Our starting point was a helical minibinder of 69 residues, set against a nuclear transport factor 2 family protein from Hymenobacteraceae.

Target sequence: MRHFLLFLTLAVLSFTASAQTKKAAPASQDAKAVEAAVVKFFDGMRQSDSTLSKSVLAPGARLQSVAMGKDGVVQLRETPMQKFIEMVGQKHEKMLDEGIWNVQVHLDGDFATLWCDYALYVGDTFSHCGVDAFQLYRSQDGWKIFSITDTRRKEGCDMKAAQASKAKK

Starting design: MTKEEELKKLLFYYIFIEVFIVDNMSKEELKKTIKEFEKSIDNFDTDDPELKEDIEWLKKEFEIELKNK

Computed backbone of the complex, before any changes:
Amino acid sequence: MRHFLLFLTLAVLSFTASAQTKKAAPASQDAKAVEAAVVKFFDGMRQSDSTLSKSVLAPGARLQSVAMGKDGVVQLRETPMQKFIEMVGQKHEKMLDEGIWNVQVHLDGDFATLWCDYALYVGDTFSHCGVDAFQLYRSQDGWKIFSITDTRRKEGCDMKAAQASKAKK
Amino acid sequence: MTKEEELKKLLFYYIFIEVFIVDNMSKEELKKTIKEFEKSIDNFDTDDPELKEDIEWLKKEFEIELKNK
Repeated sequence: MRHFLLFLTLAVLSFTASAQTKKAAPASQDAKAVEAAVVKFFDGMRQSDSTLSKSVLAPGARLQSVAMGKDGVVQLRETPMQKFIEMVGQKHEKMLDEGIWNVQVHLDGDFATLWCDYALYVGDTFSHCGVDAFQLYRSQDGWKIFSITDTRRKEGCDMKAAQASKAKK
Repeated sequence: MTKEEELKKLLFYYIFIEVFIVDNMSKEELKKTIKEFEKSIDNFDTDDPELKEDIEWLKKEFEIELKNK
């Protein structure tokens, strides 16, 4: 019976909060977010949901195609993105199924590119294959696509990969 | 449905063909499609600048597609 004051050796708990520099998420997380934006664009096409596809587009996003005709002349063509998105939202008898593989993402801060192989099926009918090239930027609302350019061909396609890329029923 | 609504639906049908279907068409199928398109739009007279722009875009793109066949 008698309280002696404990010598509180105040170990100063140095809260070394690891103030890791608030660098952006690891590159793999950014690459996944970029790919998710592109996948969401194609999910909107499959679902006939123009709002979903538009949700990952920057204002003024461009949709272009590079293709060679039978005369050997290479042409750059543009589809007005607004018309494309309006058409996606129309009722279609057959699903617009664009599948991708061999995805490569490159990042420089708030800018990204995504390069992939693709095949388009309209319902179960193979339409064409090629390469998709995307340019994206990091907005306040996530990654947004501001450019889509494709190539188109019916020959030289990896038909096994194309078939495997189709949406599951 | 108004004539403008009919024309807009017609143009969306041909935009869909140009964007998604034309790659599976033969040259002869495409020639027939272009003739049907041109005949169909002759039934309409519009001052809507957006619809006029769509018509001219389709004419241009179909001509390019036919050359590529």

The binder lay with its first and third helices against the target. The first brought F12, F16, V19 and F20 to a largely hydrophobic surface around the target's F84, M87 and L96, while the third offered acidic side chains to the target's K83 and R77. Nobody measured binding here: every structure and outcome was computed.

## Trial 1: F16L

Applied to this binder, F16L was predicted to be very detrimental to binding. In the first helix, F16 had rested against the target's M87, H92 and L96. Leucine is hydrophobic too, but smaller and without a flat ring, so it may have filled that space poorly. The variant could not be placed on the target with confidence.

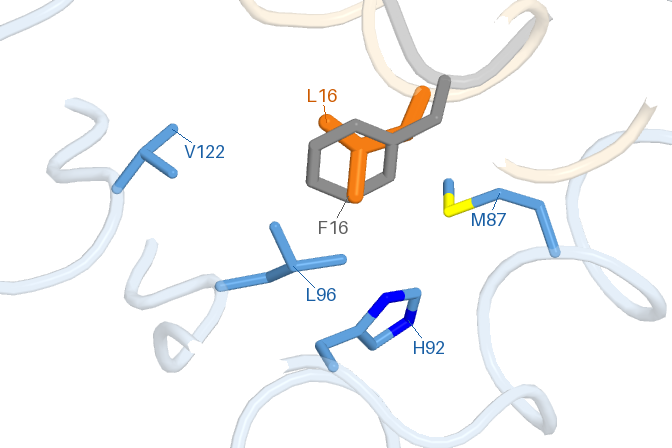
F16L beside the target's M87, H92, L96 and V122, with the old side chain in gray, the new one in orange and target residues in blue. Here and below, any dashes link polar atoms that lie close in one sampled model; the text goes by what most predictions agree on, which may be fewer bonds.

## Trial 2: F16V/E65Y

The F16V/E65Y variant was expected to bind far less strongly than the best design so far. Valine shrank position 16, and tyrosine removed the charge behind E65's salt bridge to the target's R77. No reliable pose emerged, and either swap could have contributed.

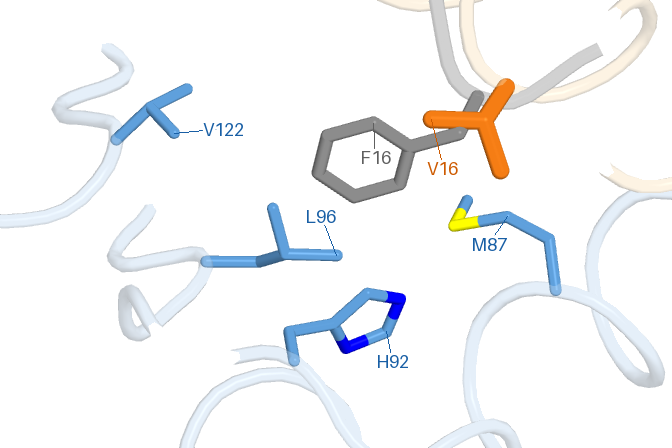
F16V with the target's M87, H92, L96 and V122.

## Trial 3: F16D/N68G

Predicted affinity after F16D/N68G was reduced, and the binder's placement was uncertain. Aspartate brought a charge to a mostly greasy site. Glycine removed the side chain that had touched the target's G69, and may have loosened the end of the third helix, where the backbone hydrogen-bonded to the target's K70.

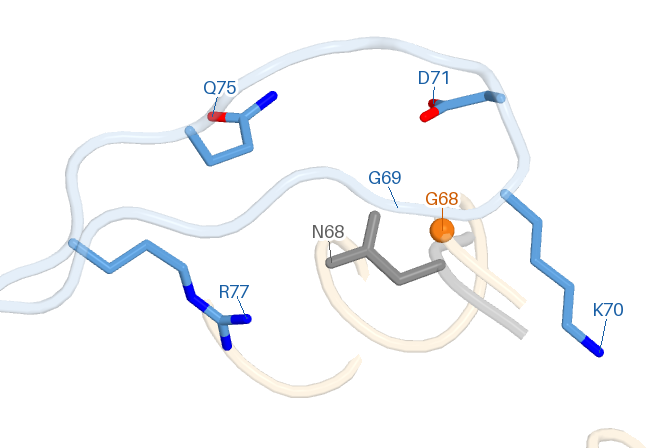
N68G with the target's G69, K70, D71, Q75 and R77.

## Trial 4: D23P/N68A

D23P/N68A was predicted to be detrimental to binding. Proline still leaned on the target's H128, but gave up aspartate's hydrogen bond to it and the salt bridge to R152. The binder's A68 kept the backbone hydrogen bond to the target's K70 while losing touch with G69. Both swaps shed contacts, so we could not assign the cost to one.

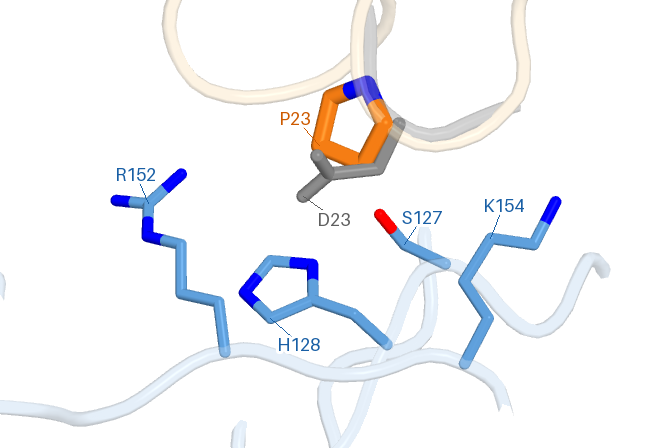
D23P with the target's S127, H128, R152 and K154.

## Trial 5: E50Q/K69E

Modelled binding of E50Q/K69E was weaker than that of the best design so far. Glutamine lacked the charge that had paired E50 with the target's K83. The other swap reversed the charge at the binder's tip, whose backbone had bonded to the target's K70. Losing the salt bridge was a plausible cause, but there was no trustworthy pose to check.

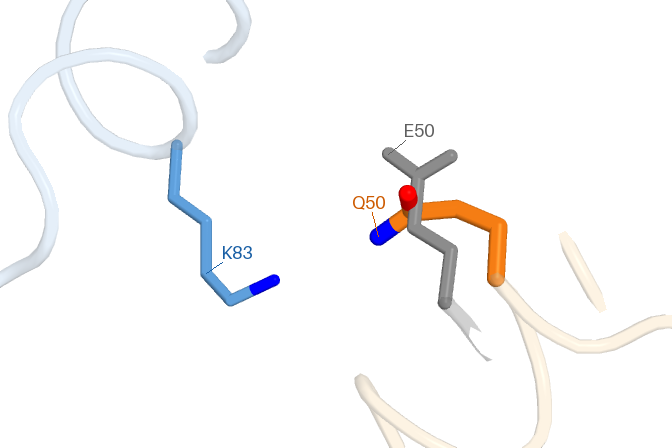
E50Q with the target's K83.

## Trial 6: F16M/N68S

After F16M/N68S, computed affinity fell, again without a dependable pose. Methionine offered a flexible chain where a rigid ring had met the target's M87, H92 and L96, and serine shortened the side chain beside the target's G69. Their effects could not be separated.

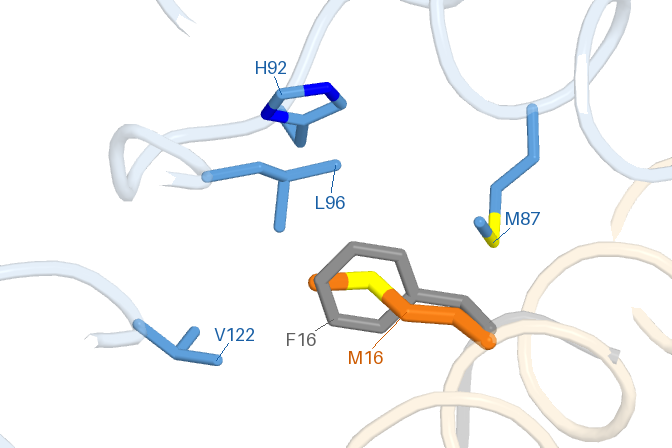
F16M with the target's M87, H92, L96 and V122.

## Trial 7: F20R

F20R was predicted to harm binding severely. The binder's F20 had nestled among the target's M45, F84, M87, L96 and L120. Burying a charge in such surroundings is costly, which probably explained why no convincing complex was found.

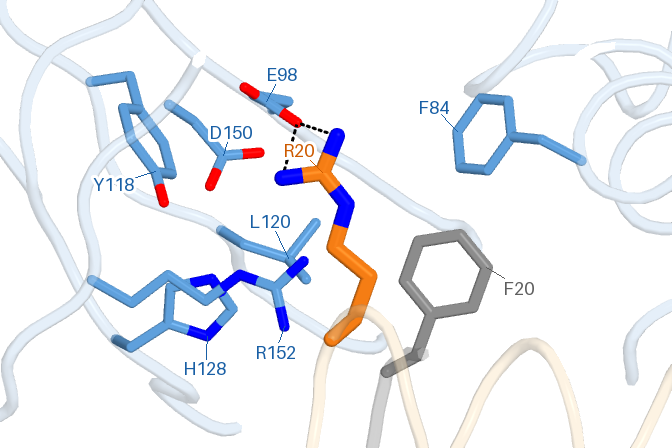
F20R with the target's F84, E98, Y118, L120, H128, D150 and R152.

## Trial 8: F12V/E65R

The F12V/E65R variant was expected to bind about as strongly as the best design so far, so the starting design stayed. Valine kept contact with the target's Q90 and exchanged E86 for M87. Arginine replaced a salt bridge to the target's R77 with a positive charge near both R77 and R152. Perhaps neither change mattered much, or perhaps one offset the other.

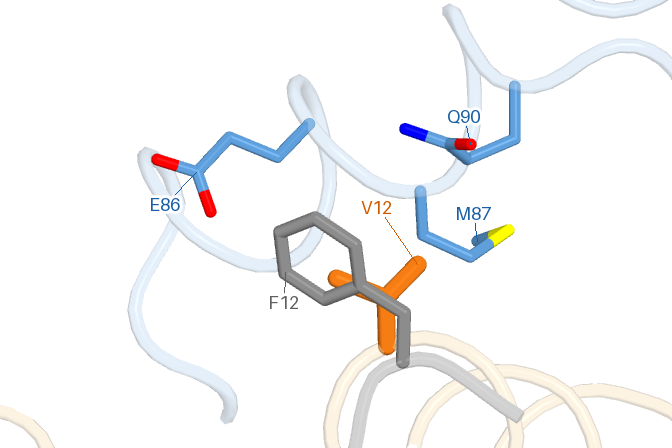
F12V with the target's E86, M87 and Q90.

## Trial 9: F16I

Predicted affinity after F16I dropped sharply, and the pose was unresolved. Like leucine, isoleucine kept the greasy character but removed the ring. Together, these single swaps suggested that the target's M87, H92 and L96 needed phenylalanine's size and shape as well as its hydrophobicity.

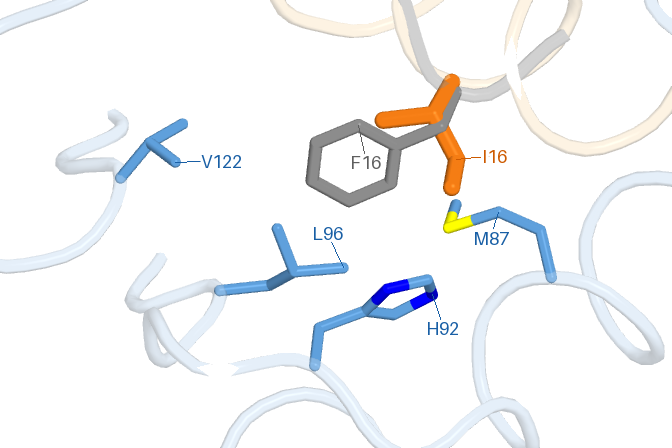
F16I with the target's M87, H92, L96 and V122.

## Trial 10: V19M

V19M was predicted to benefit binding, and it became the best design so far. Methionine kept valine's contacts with the target's F84 and M87 and reached K83, while the binder's F12 and I15 settled against M87. That extra packing apparently outweighed some losses: positions 19 and 20 gave up backbone hydrogen bonds to the target's R152 and S127, and F20 drew away from the target's M45 and L120.

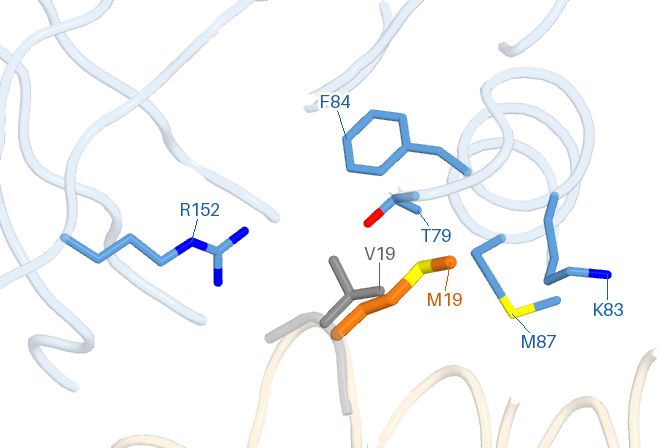
V19M with the target's T79, K83, F84, M87 and R152.

## Trial 11: M19R/E61K

Modelled binding of M19R/E61K was much weaker than that of the best design so far. Arginine touched the target's L63 and F84 and formed a salt bridge with D150, but left K83 and M87 and sat near the positive R152. Lysine at 61 only grazed the target's R77, and the salt bridges to R77 from both that position and the binder's E18 disappeared. Adding positive charge near these arginines probably cost more than the new pairing returned.

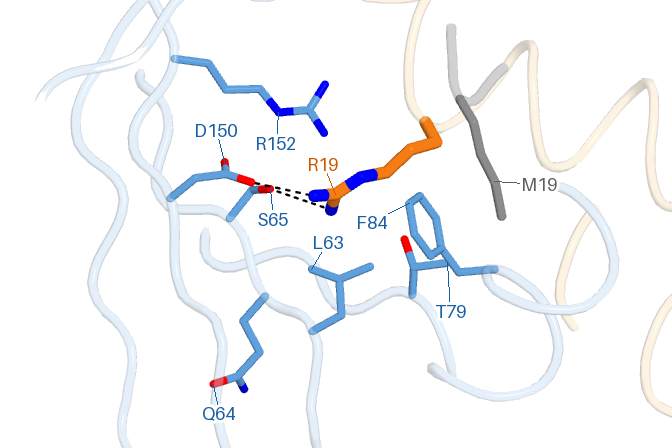
M19R with the target's L63, Q64, S65, T79, F84, D150 and R152.

## Trial 12: I15E/E61F

After I15E/E61F, computed affinity was greatly reduced. Glutamate put a charge where I15 had covered the target's M87, and phenylalanine could not replace E61's salt bridge to the target's R77. With no credible pose, either mismatch, or both, could have been responsible.

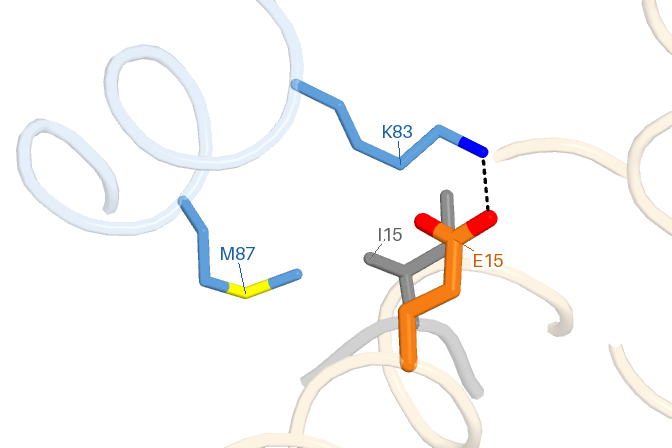
I15E with the target's K83 and M87.

## Trial 13: F12L

F12L was predicted to be highly beneficial, and it joined V19M in the best design so far. Leucine retained the ring's contacts with the target's M87 and Q90 and added E86. Further along, the binder's F20 returned to the target's M45 and L120, and M19 recovered the backbone hydrogen bond to R152, though it left K83 and M87. The smaller side chain may have let the whole helix seat better.

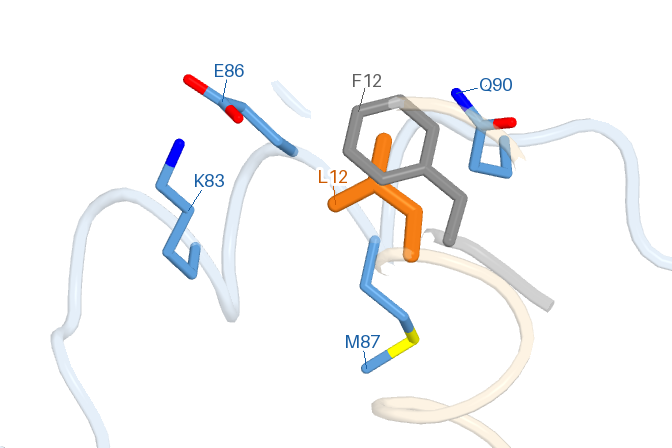
F12L with the target's K83, E86, M87 and Q90.

## Trial 14: I64L

The I64L variant was expected to bind about as well as the best design so far, and was not kept. Both side chains lay against the target's R77 from the third helix. Rearranging the same atoms brought no new partner within reach.

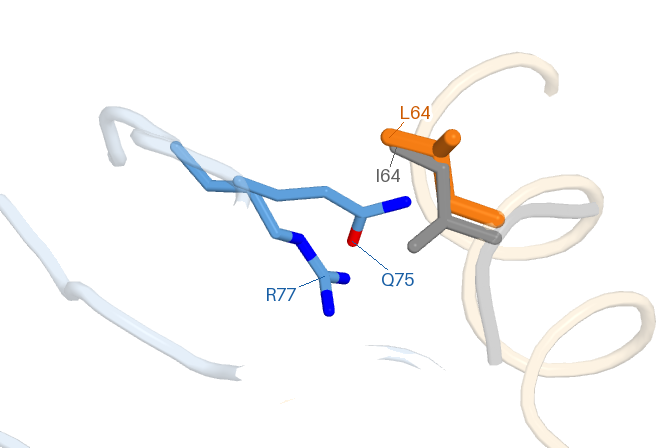
I64L with the target's Q75 and R77.

## Trial 15: I15N

Predicted affinity after I15N fell steeply. Isoleucine had lain against the target's K83 and M87, whereas the polar asparagine hardly reached either. The binder's F20 also lost the target's M45, and small gains elsewhere did not compensate. This swap came alone, and it suggested that position 15 needed a hydrophobic side chain.

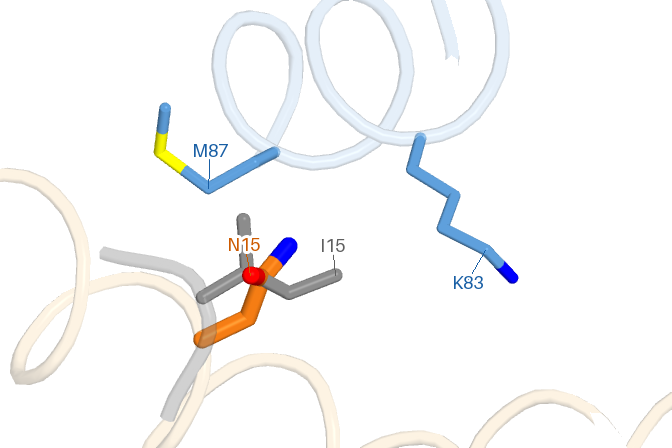
I15N with the target's K83 and M87.

## Trial 16: D23P/I64F

D23P/I64F was predicted to benefit binding, and both swaps were carried forward. Proline stayed against the target's H128 and K154, without aspartate's hydrogen bond or salt bridge. Phenylalanine extended position 64's contact from the target's R77 to A67 and Q75, although the binder's E18 and E65 lost their salt bridges to R77. The ring's wider reach was an appealing explanation, especially as D23P had fared worse alongside N68A, but neither swap was tested alone.

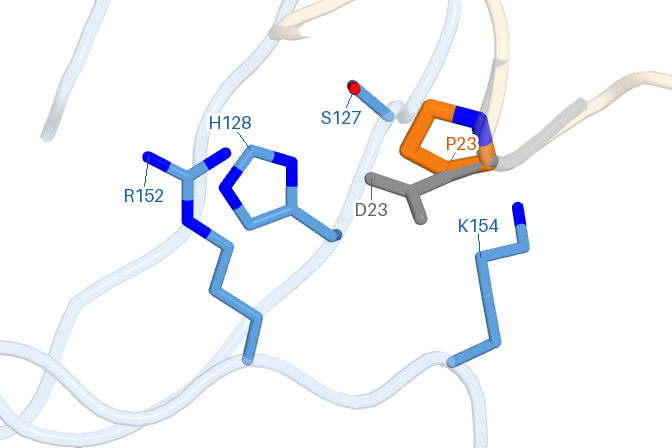
D23P with the target's S127, H128, R152 and K154.

## The final design and what the predictions favored

The best design overall carried F12L/V19M/D23P/I64F. It had a confidently modelled interface and was predicted to bind far better than the start.

Final design: MTKEEELKKLLLYYIFIEMFIVPNMSKEELKKTIKEFEKSIDNFDTDDPELKEDIEWLKKEFEFELKNK

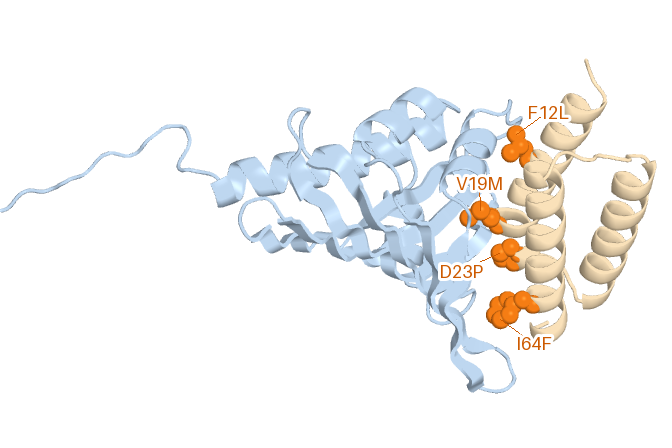
The whole final complex, with the target in pale blue, the binder in pale orange and the side chains that differ from the start as orange spheres.

Above all, the predictions favored a well-fitted hydrophobic face on the binder's first helix, against the target's F84, M87, L96 and L120. That meant phenylalanine at 16 and 20, isoleucine at 15, methionine over valine at 19, and leucine over phenylalanine at 12. Size had to suit each site, since the same phenylalanine-to-leucine swap helped at 12 and hurt at 16.

On the third helix, the favored design kept E50 and D54 by the target's K83, E61 by R77, and N68 by G69 and K70. It also paired a ring at 64 with proline at 23 on the first helix. These preferences were less certain, because they came from paired swaps or, for D54, from contacts alone.

The predictions argued against smaller aliphatic side chains at 16, a polar one at 15 and arginine at 20. More tentatively, they discouraged a positive charge at 19 and the loss of the acids at 50 and 61.